Designing a minibinder against a Symbiopectobacterium metallophosphoesterase

Our target is a metallophosphoesterase from an unclassified Symbiopectobacterium, possibly a single domain of it: MAELQVPWRVTLGNHDDRAAFLHAFPALADEHGFIQNVTNLGDHCVILLDSLQNGDVARNLCSTRLQWLEGQLRRAQDKAVLLFLHHPPMPIGLPSLDEVRLAPGAADALHQCCLRYGNVRHIAAGHVHRPASGNWRGITFTTVRGTNHQSALRFVPGFDISQETPQYAIFWVTAQGHIVHFNDVPVS

We start from this 68-residue minibinder: MITQKEFNKLSIQEQIDVIDKIIKKSVELSDGSDDVIEYMPISEKTKRILIFPFPLDKNGIKILQEVF

Structure prediction before any mutation:
Amino acid sequence: MAELQVPWRVTLGNHDDRAAFLHAFPALADEHGFIQNVTNLGDHCVILLDSLQNGDVARNLCSTRLQWLEGQLRRAQDKAVLLFLHHPPMPIGLPSLDEVRLAPGAADALHQCCLRYGNVRHIAAGHVHRPASGNWRGITFTTVRGTNHQSALRFVPGFDISQETPQYAIFWVTAQGHIVHFNDVPVS
Amino acid sequence: MITQKEFNKLSIQEQIDVIDKIIKKSVELSDGSDDVIEYMPISEKTKRILIFPFPLDKNGIKILQEVF
Repeated sequence: MAELQVPWRVTLGNHDDRAAFLHAFPALADEHGFIQNVTNLGDHCVILLDSLQNGDVARNLCSTRLQWLEGQLRRAQDKAVLLFLHHPPMPIGLPSLDEVRLAPGAADALHQCCLRYGNVRHIAAGHVHRPASGNWRGITFTTVRGTNHQSALRFVPGFDISQETPQYAIFWVTAQGHIVHFNDVPVS
Repeated sequence: MITQKEFNKLSIQEQIDVIDKIIKKSVELSDGSDDVIEYMPISEKTKRILIFPFPLDKNGIKILQEVF
């Protein structure tokens, strides 16, 4: 098992053409053509979920993806699950950024799926380019900065770009759980 | 460029240094367009480090083709 593990995983962000991506990287698709995957790390299970909705304005999770997620959570009942997706299912309290999160109906379905099995310990998302940490309906969550432009900290309507340093997160899995570190990437 | 097998042999600190270099290169190449993928390095050998996906736009994806 450990000898053959691929050390890198991907899922889609805001890509408009899933088919073009799969033409370049055909081995990354699951059986239904989604860019999503599961990696077991001892007592932890890492799930990357494809939240891209092509041809529709909604950021969404179709029933196929929700059924896939439910199956993976069921198989991982003896493990602590770390769930990663591009579009945050939760609001982070900043109006312009919350407008572009996962569609509320999909977010509720996702949460009900997680609640049913109780093994999701953390949800991590990108997309909003604004770091936040908190608890969403019983589940710890983290969002992170982008690698290019950042979203300004605005508690009122309206979007603005911040010139804050790019940043990434490190999830460090241990025997006692996991730890999240944030690392700035100065670029000038 | 470093292969996945070579990456897995590095110490944790060396793995972080490689990822930091990739992110810096991604920022240099970026034109600020939409995020195309969430890229997530995983250190499965030690089961100690995950880097939450950092977004790559269309120019940043060239790094995956060049590095890996």

Everything said here about structure and binding comes from computation rather than measurement.

1. Our first mutant, P53Q in the binder's second strand, is a better predicted binder than the starting design. The proline makes no lasting contact. Glutamine lies against target F84, hydrogen-bonds to the backbone of target A125, and takes over from binder F52 in pairing with the backbone of target A169. Proline has no amide hydrogen to offer, so replacing it probably lets the strand pair in a new register. This mutant becomes the parent, the design we build on.

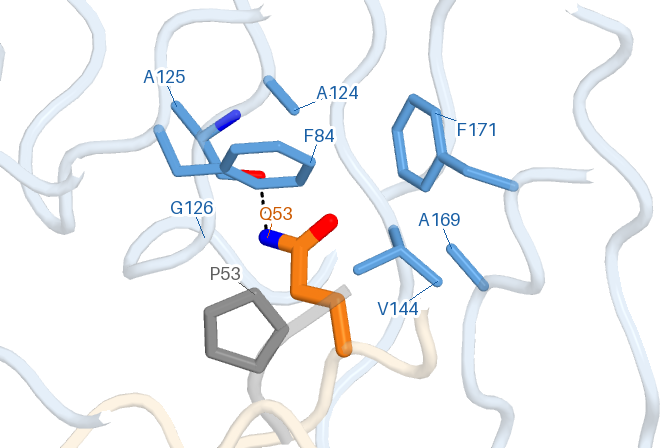
P53Q near target F84, A125 and A169, with the old side chain in gray, the new one in orange and target residues in blue. Throughout, dashed lines are the polar contacts of just the one model drawn; the text counts only contacts that most of the models share.

2. Next comes I23K, in the second helix, which is predicted to be severely damaging. Isoleucine sits among target T147, P166, Y168 and V185. Lysine keeps only the last two, and the binder settles in a different position. A flexible, charged chain seems a poor fit for this largely nonpolar patch. We keep the parent.

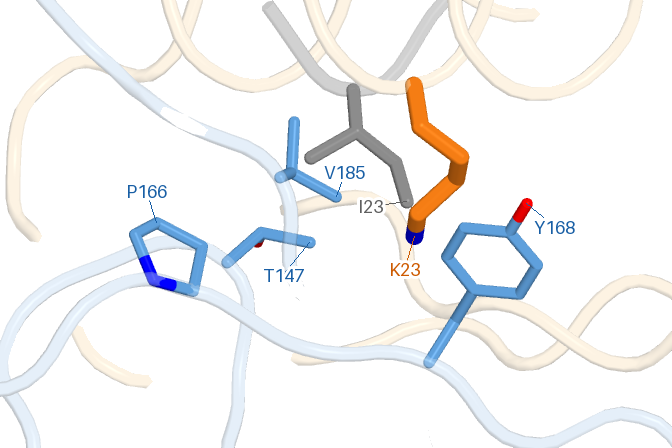
I23K with target T147, P166, Y168 and V185.

3. Now we combine M1Q at the amino terminus, M40E in the first strand and L64K in the third helix. The result is a far poorer predicted binder, and we drop it. No reliable placement on the target emerges. Of the three original residues, only M40 has persistent contacts, pairing with the backbone of target R9 and reaching target L48 and F84. A charge in that greasy site is the natural suspect, but we cannot separate the replacements.

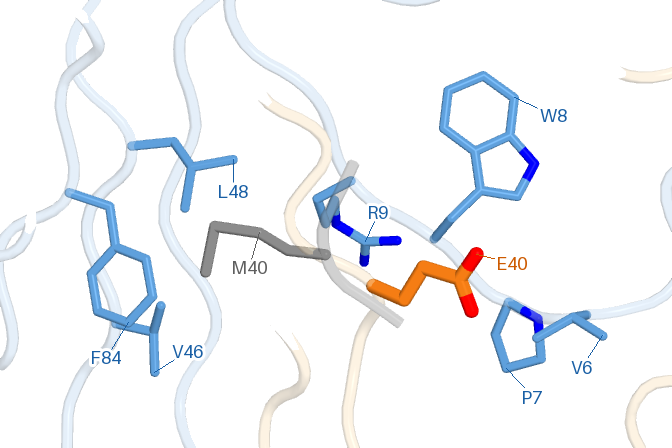
M40E with target R9, V46, L48 and F84.

4. Back in the second helix, D20I is predicted to be very damaging. Aspartate hydrogen-bonds to target Y168 and touches target V185. Isoleucine still meets Y168 but cannot make that bond, and binder I16 and I19 lose their contacts with target I170 and Y168, respectively. The polar group may help seat the whole helix, so D20 stays.

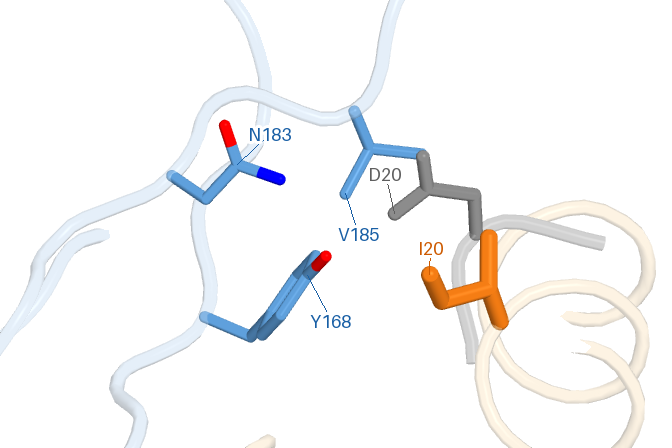
D20I with target Y168, N183 and V185.

5. With I23M, in the same helix, we get a much poorer predicted binder. Like lysine, methionine keeps target Y168 and V185, loses T147 and P166, and comes with a repositioned binder. Since methionine is uncharged, charge alone cannot account for both results. The site appears to prefer the compact, branched isoleucine, which we retain.

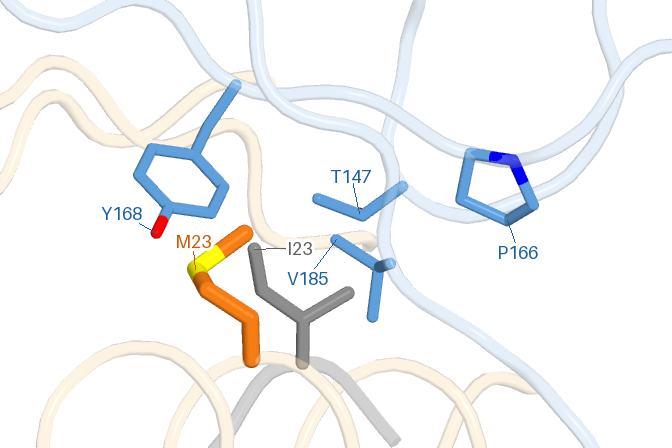
I23M with target T147, P166, Y168 and V185.

6. In the third helix, L64N is predicted to be damaging. Leucine has no consistent target contact in this parent, and asparagine only grazes target W8. Farther away, binder D35 loses target H86 and H129 and comes close to the like charge of target D16. The leucine may support the binder's own fold, though the contacts cannot establish that. The parent stands.

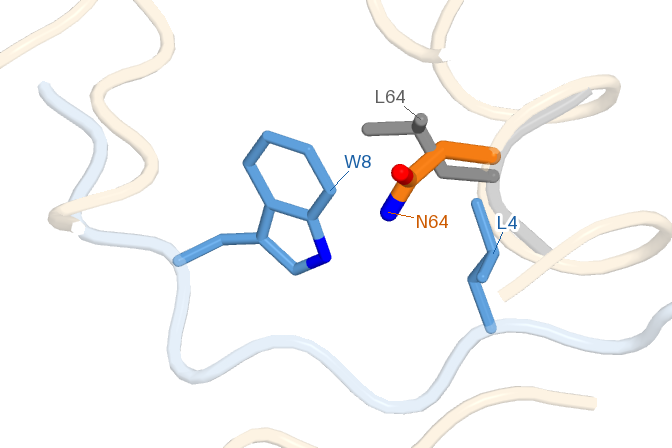
L64N with target L4 and W8.

7. The replacement P41I, in the first strand, is predicted to be advantageous. Neither side chain does much directly: proline brushes target P7 and W8, and isoleucine just P7. But the binder resettles, with its Y39 gaining target V10 and its M40 gaining target R9 and V46, although some contacts elsewhere are lost. Isoleucine favors an extended backbone, which plausibly helps this strand lie along the target's. This is our new parent.

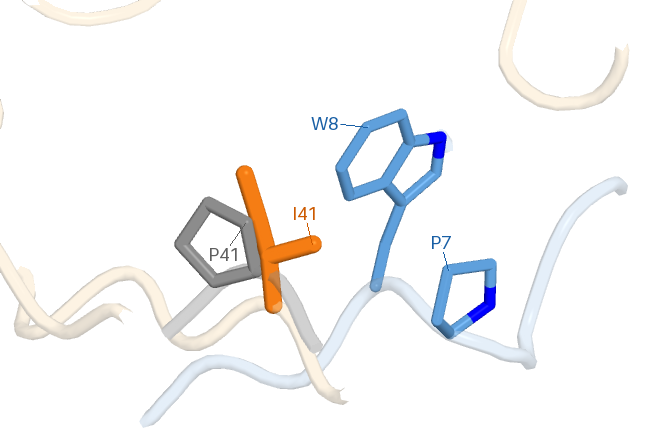
P41I with target P7 and W8.

8. Take Q4L in the first helix, V27A in the second and E38Q in the first strand. Together they are predicted to be tolerated, with no real gain. L4 keeps target P7 but gives up W8 and a hydrogen bond to the V6 backbone. The smaller A27 keeps target V187 but loses T147. Q38 preserves the backbone pairing with target T11, while trading a hydrogen bond to target H86 for one to the L85 backbone. Gains and losses may cancel, and we carry none of these forward.

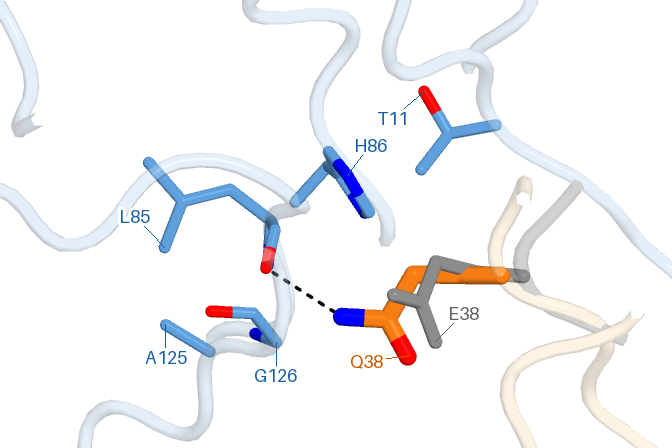
E38Q with target T11, L85 and H86.

9. At the binder's carboxyl terminus, F68Y leaves predicted binding essentially unchanged. Phenylalanine rests against target W8, and tyrosine does too, while also reaching target F25 and L28. There seems to be room for the hydroxyl, but a wider footprint brings no evident benefit. We stay with phenylalanine.

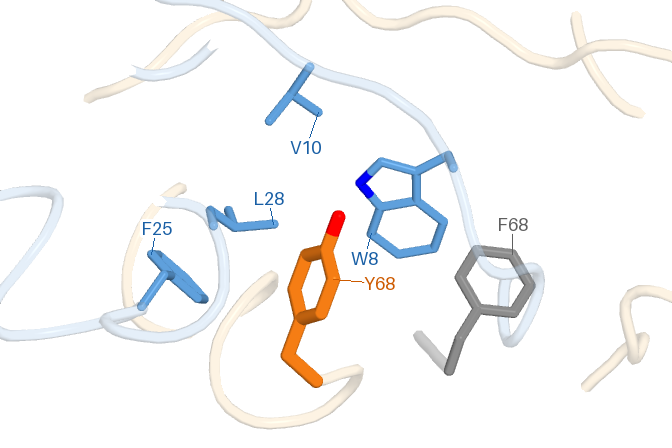
F68Y with target W8, F25 and L28, the old binder overlaid on the new pose.

10. Here we make D20N in the second helix, with E38D and I42L in the first strand. This mutant is a far poorer predicted binder and is set aside. N20 preserves the parent's hydrogen bonds to target Y168 and N183. The shorter D38 keeps target H86 but loses the backbone pairing with target T11. L42 loses its pairing with target P7 and its contact with target L41 and V46, keeping only T39. Loosening both ends of the strand is a likely cause, though no replacement is tested alone.

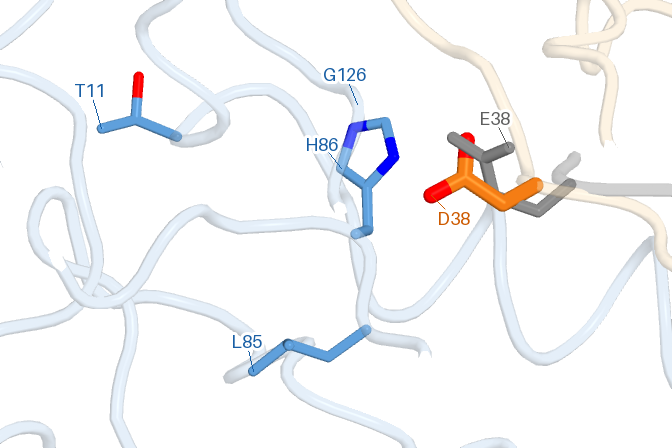
E38D with target T11 and H86.

11. We now try I19V in the second helix, V36S in the loop before the first strand, and K47G in the loop before the second. The combination is predicted to be advantageous. V19 keeps the contact with target Y168. Position 36 exchanges its backbone pairing with target G13 for a backbone hydrogen bond to target H86. G47 gives up the pairing with target V173 and only skims V173 and T174. Meanwhile binder I51 gains target F171, binder I61 gains target F21, and binder Q4 pairs with the backbone of target Q5. Smaller loop residues may help the surrounding segments settle, but the credit belongs to the set. All three enter the parent.

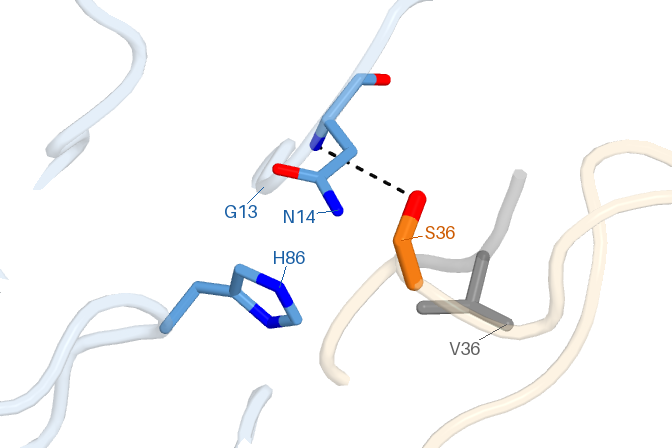
V36S with target G13, N14 and H86.

12. R48I, at the start of the second strand, gives a poorer predicted binder. Arginine lies against target W172, and isoleucine keeps that contact while adding target I170. The distant pairing of binder Q4 with target Q5 disappears. The local contacts do not explain the decline, though a long, charged side chain may suit this spot better than a short, greasy one. R48 remains.

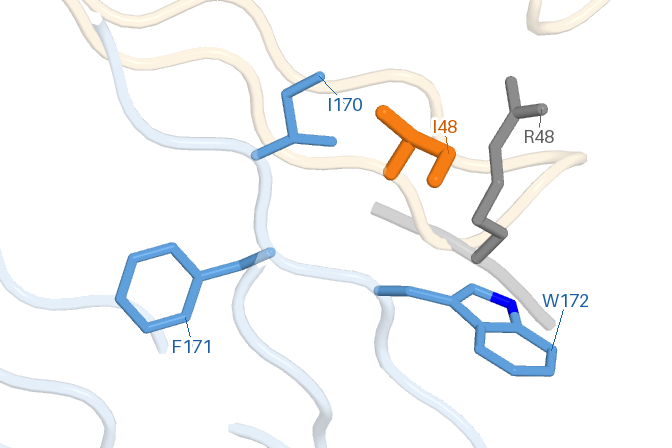
R48I with target I170 and W172, the old binder overlaid on the new pose.

13. Farther along that strand, I51H is predicted to be damaging. Isoleucine nestles among target V46, F84 and F171 and pairs with the F171 backbone. Histidine retains only F84 and pairs with target A169 instead. A polar ring probably fits this hydrophobic site badly and disturbs the strand's register. We keep isoleucine.

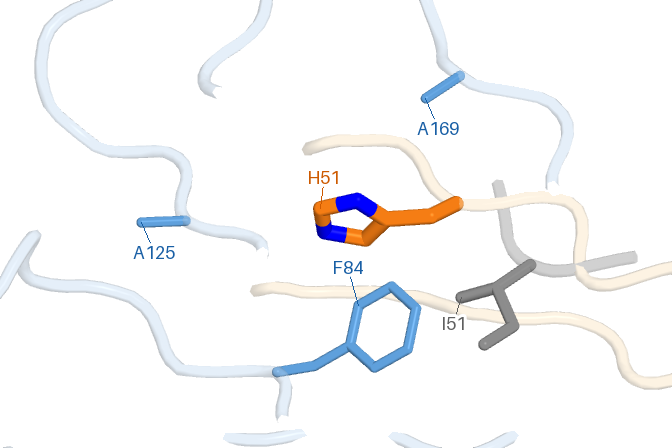
I51H with target F84 and A169, the old binder overlaid on the new pose.

14. Returning to the first strand, M40L is predicted to be tolerated, neither better nor worse. Leucine keeps the backbone pairing with target R9 and the contacts with target L48 and F84, though it no longer rests against R9 or V46. A nonpolar side chain that reaches L48 and F84 appears sufficient. The parent keeps its methionine.

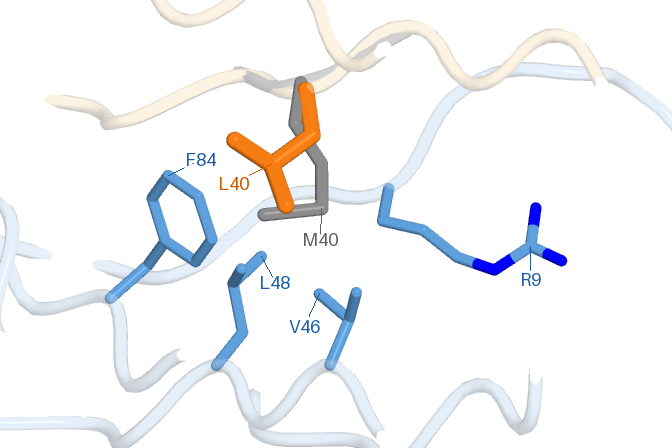
M40L with target R9, V46, L48 and F84.

15. For F54L, in the second strand, the outcome is a poorer predicted binder. Phenylalanine makes only glancing contact with target Y168, and leucine with target T147, so the interface offers little explanation. Perhaps the ring braces the binder itself. We leave it in place.

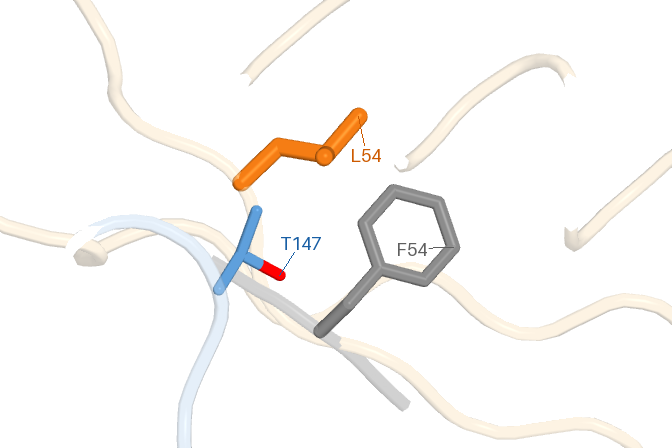
F54L with target T147, the old binder overlaid on the new pose.

16. This mutant joins V27A in the second helix, S30Y in the following loop and E38Q in the first strand. It is predicted to be tolerated, about level with the parent. A27 again loses target T147 and keeps V187. Y30 leans on target N148, where serine makes a hydrogen bond. Q38 leaves target H86 for G126 but holds the backbone pairing with target T11. Both mutants carrying Q38 preserve that pairing, which may matter more than the charge. We do not adopt these replacements.

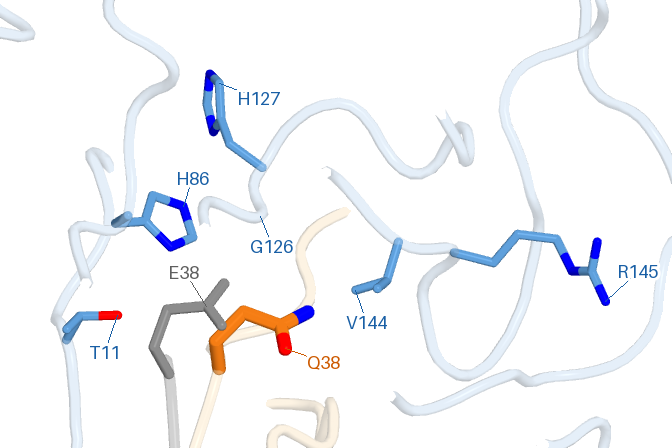
E38Q with target T11, H86 and G126.

17. Adding a hydroxyl with F52Y, in the second strand, is predicted to be damaging. Both rings lie against target Y168 and I170, but in the mutant, binder D20 loses its hydrogen bond to target N183. The hydroxyl may disturb the spot where the binder's strand and helix meet the target. F52 is retained.

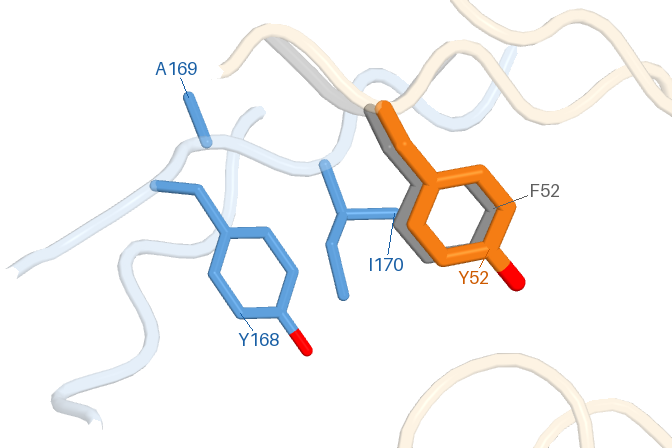
F52Y with target Y168, A169 and I170.

18. The charge reversal K45E, at the end of the first strand, yields a poorer predicted binder. Neither residue has a lasting target contact. Binder P55 gains a contact with target T147 and binder Q4 loses its pairing with target Q5, but neither change gives us a clear cause. We keep the lysine.

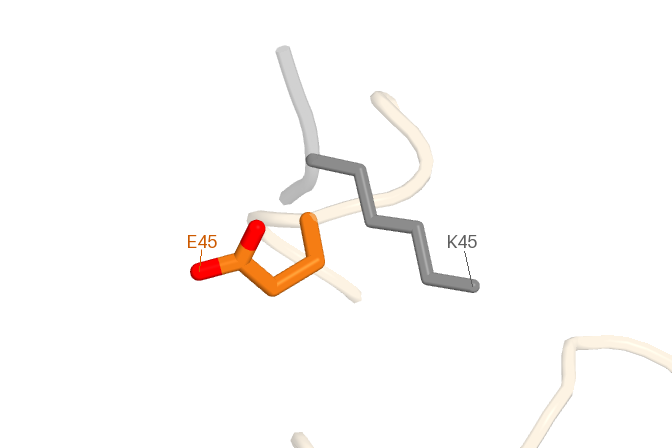
K45E, with no target residue near enough to be shown.

The best design overall is mutant 11, which carries I19V, V36S, P41I, K47G and P53Q. It is a far better predicted binder than the starting design, and its interface is modelled with confidence.

Its sequence is: MITQKEFNKLSIQEQIDVVDKIIKKSVELSDGSDDSIEYMIISEKTGRILIFQFPLDKNGIKILQEVF

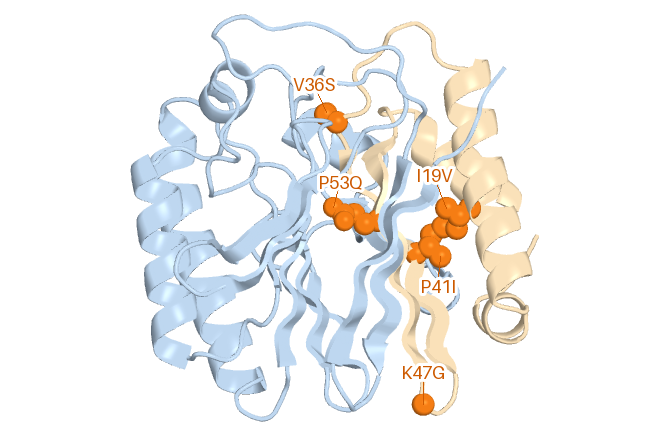
The final complex, with the target in pale blue, the binder in pale orange and side chains that differ from the start as orange spheres.

So what does this target want? The predictions favor two binder strands paired with the target's own backbone. Binder E38, M40 and I42 pair with target T11, R9 and P7, while binder I49, I51 and Q53 pair with target V173, F171 and A169. Along these strands, isoleucine at 41 and glutamine at 53 are preferred to proline. Hydrophobic side chains should face the patch around target V46, L48, F84 and F171: methionine or leucine at binder position 40, and isoleucine at 51.

On the binder's second helix, the predictions favor branched isoleucine at 23, by target V185, and a hydrogen-bonding residue such as aspartate at 20, by target Y168 and N183. Phenylalanine is preferred at 52 and 54, and the smaller residues at 19, 36 and 47 are favored as a group. Position 68 accepts phenylalanine or tyrosine, and 27 and 38 show some latitude.

The predictions argue against long, unbranched side chains at 23, a nonpolar residue at 20, a polar ring at 51, and combinations that loosen the first strand's pairing. They also favor keeping K45, R48 and L64, although the contacts say little about why. Extra contacts alone do not make a better predicted binder.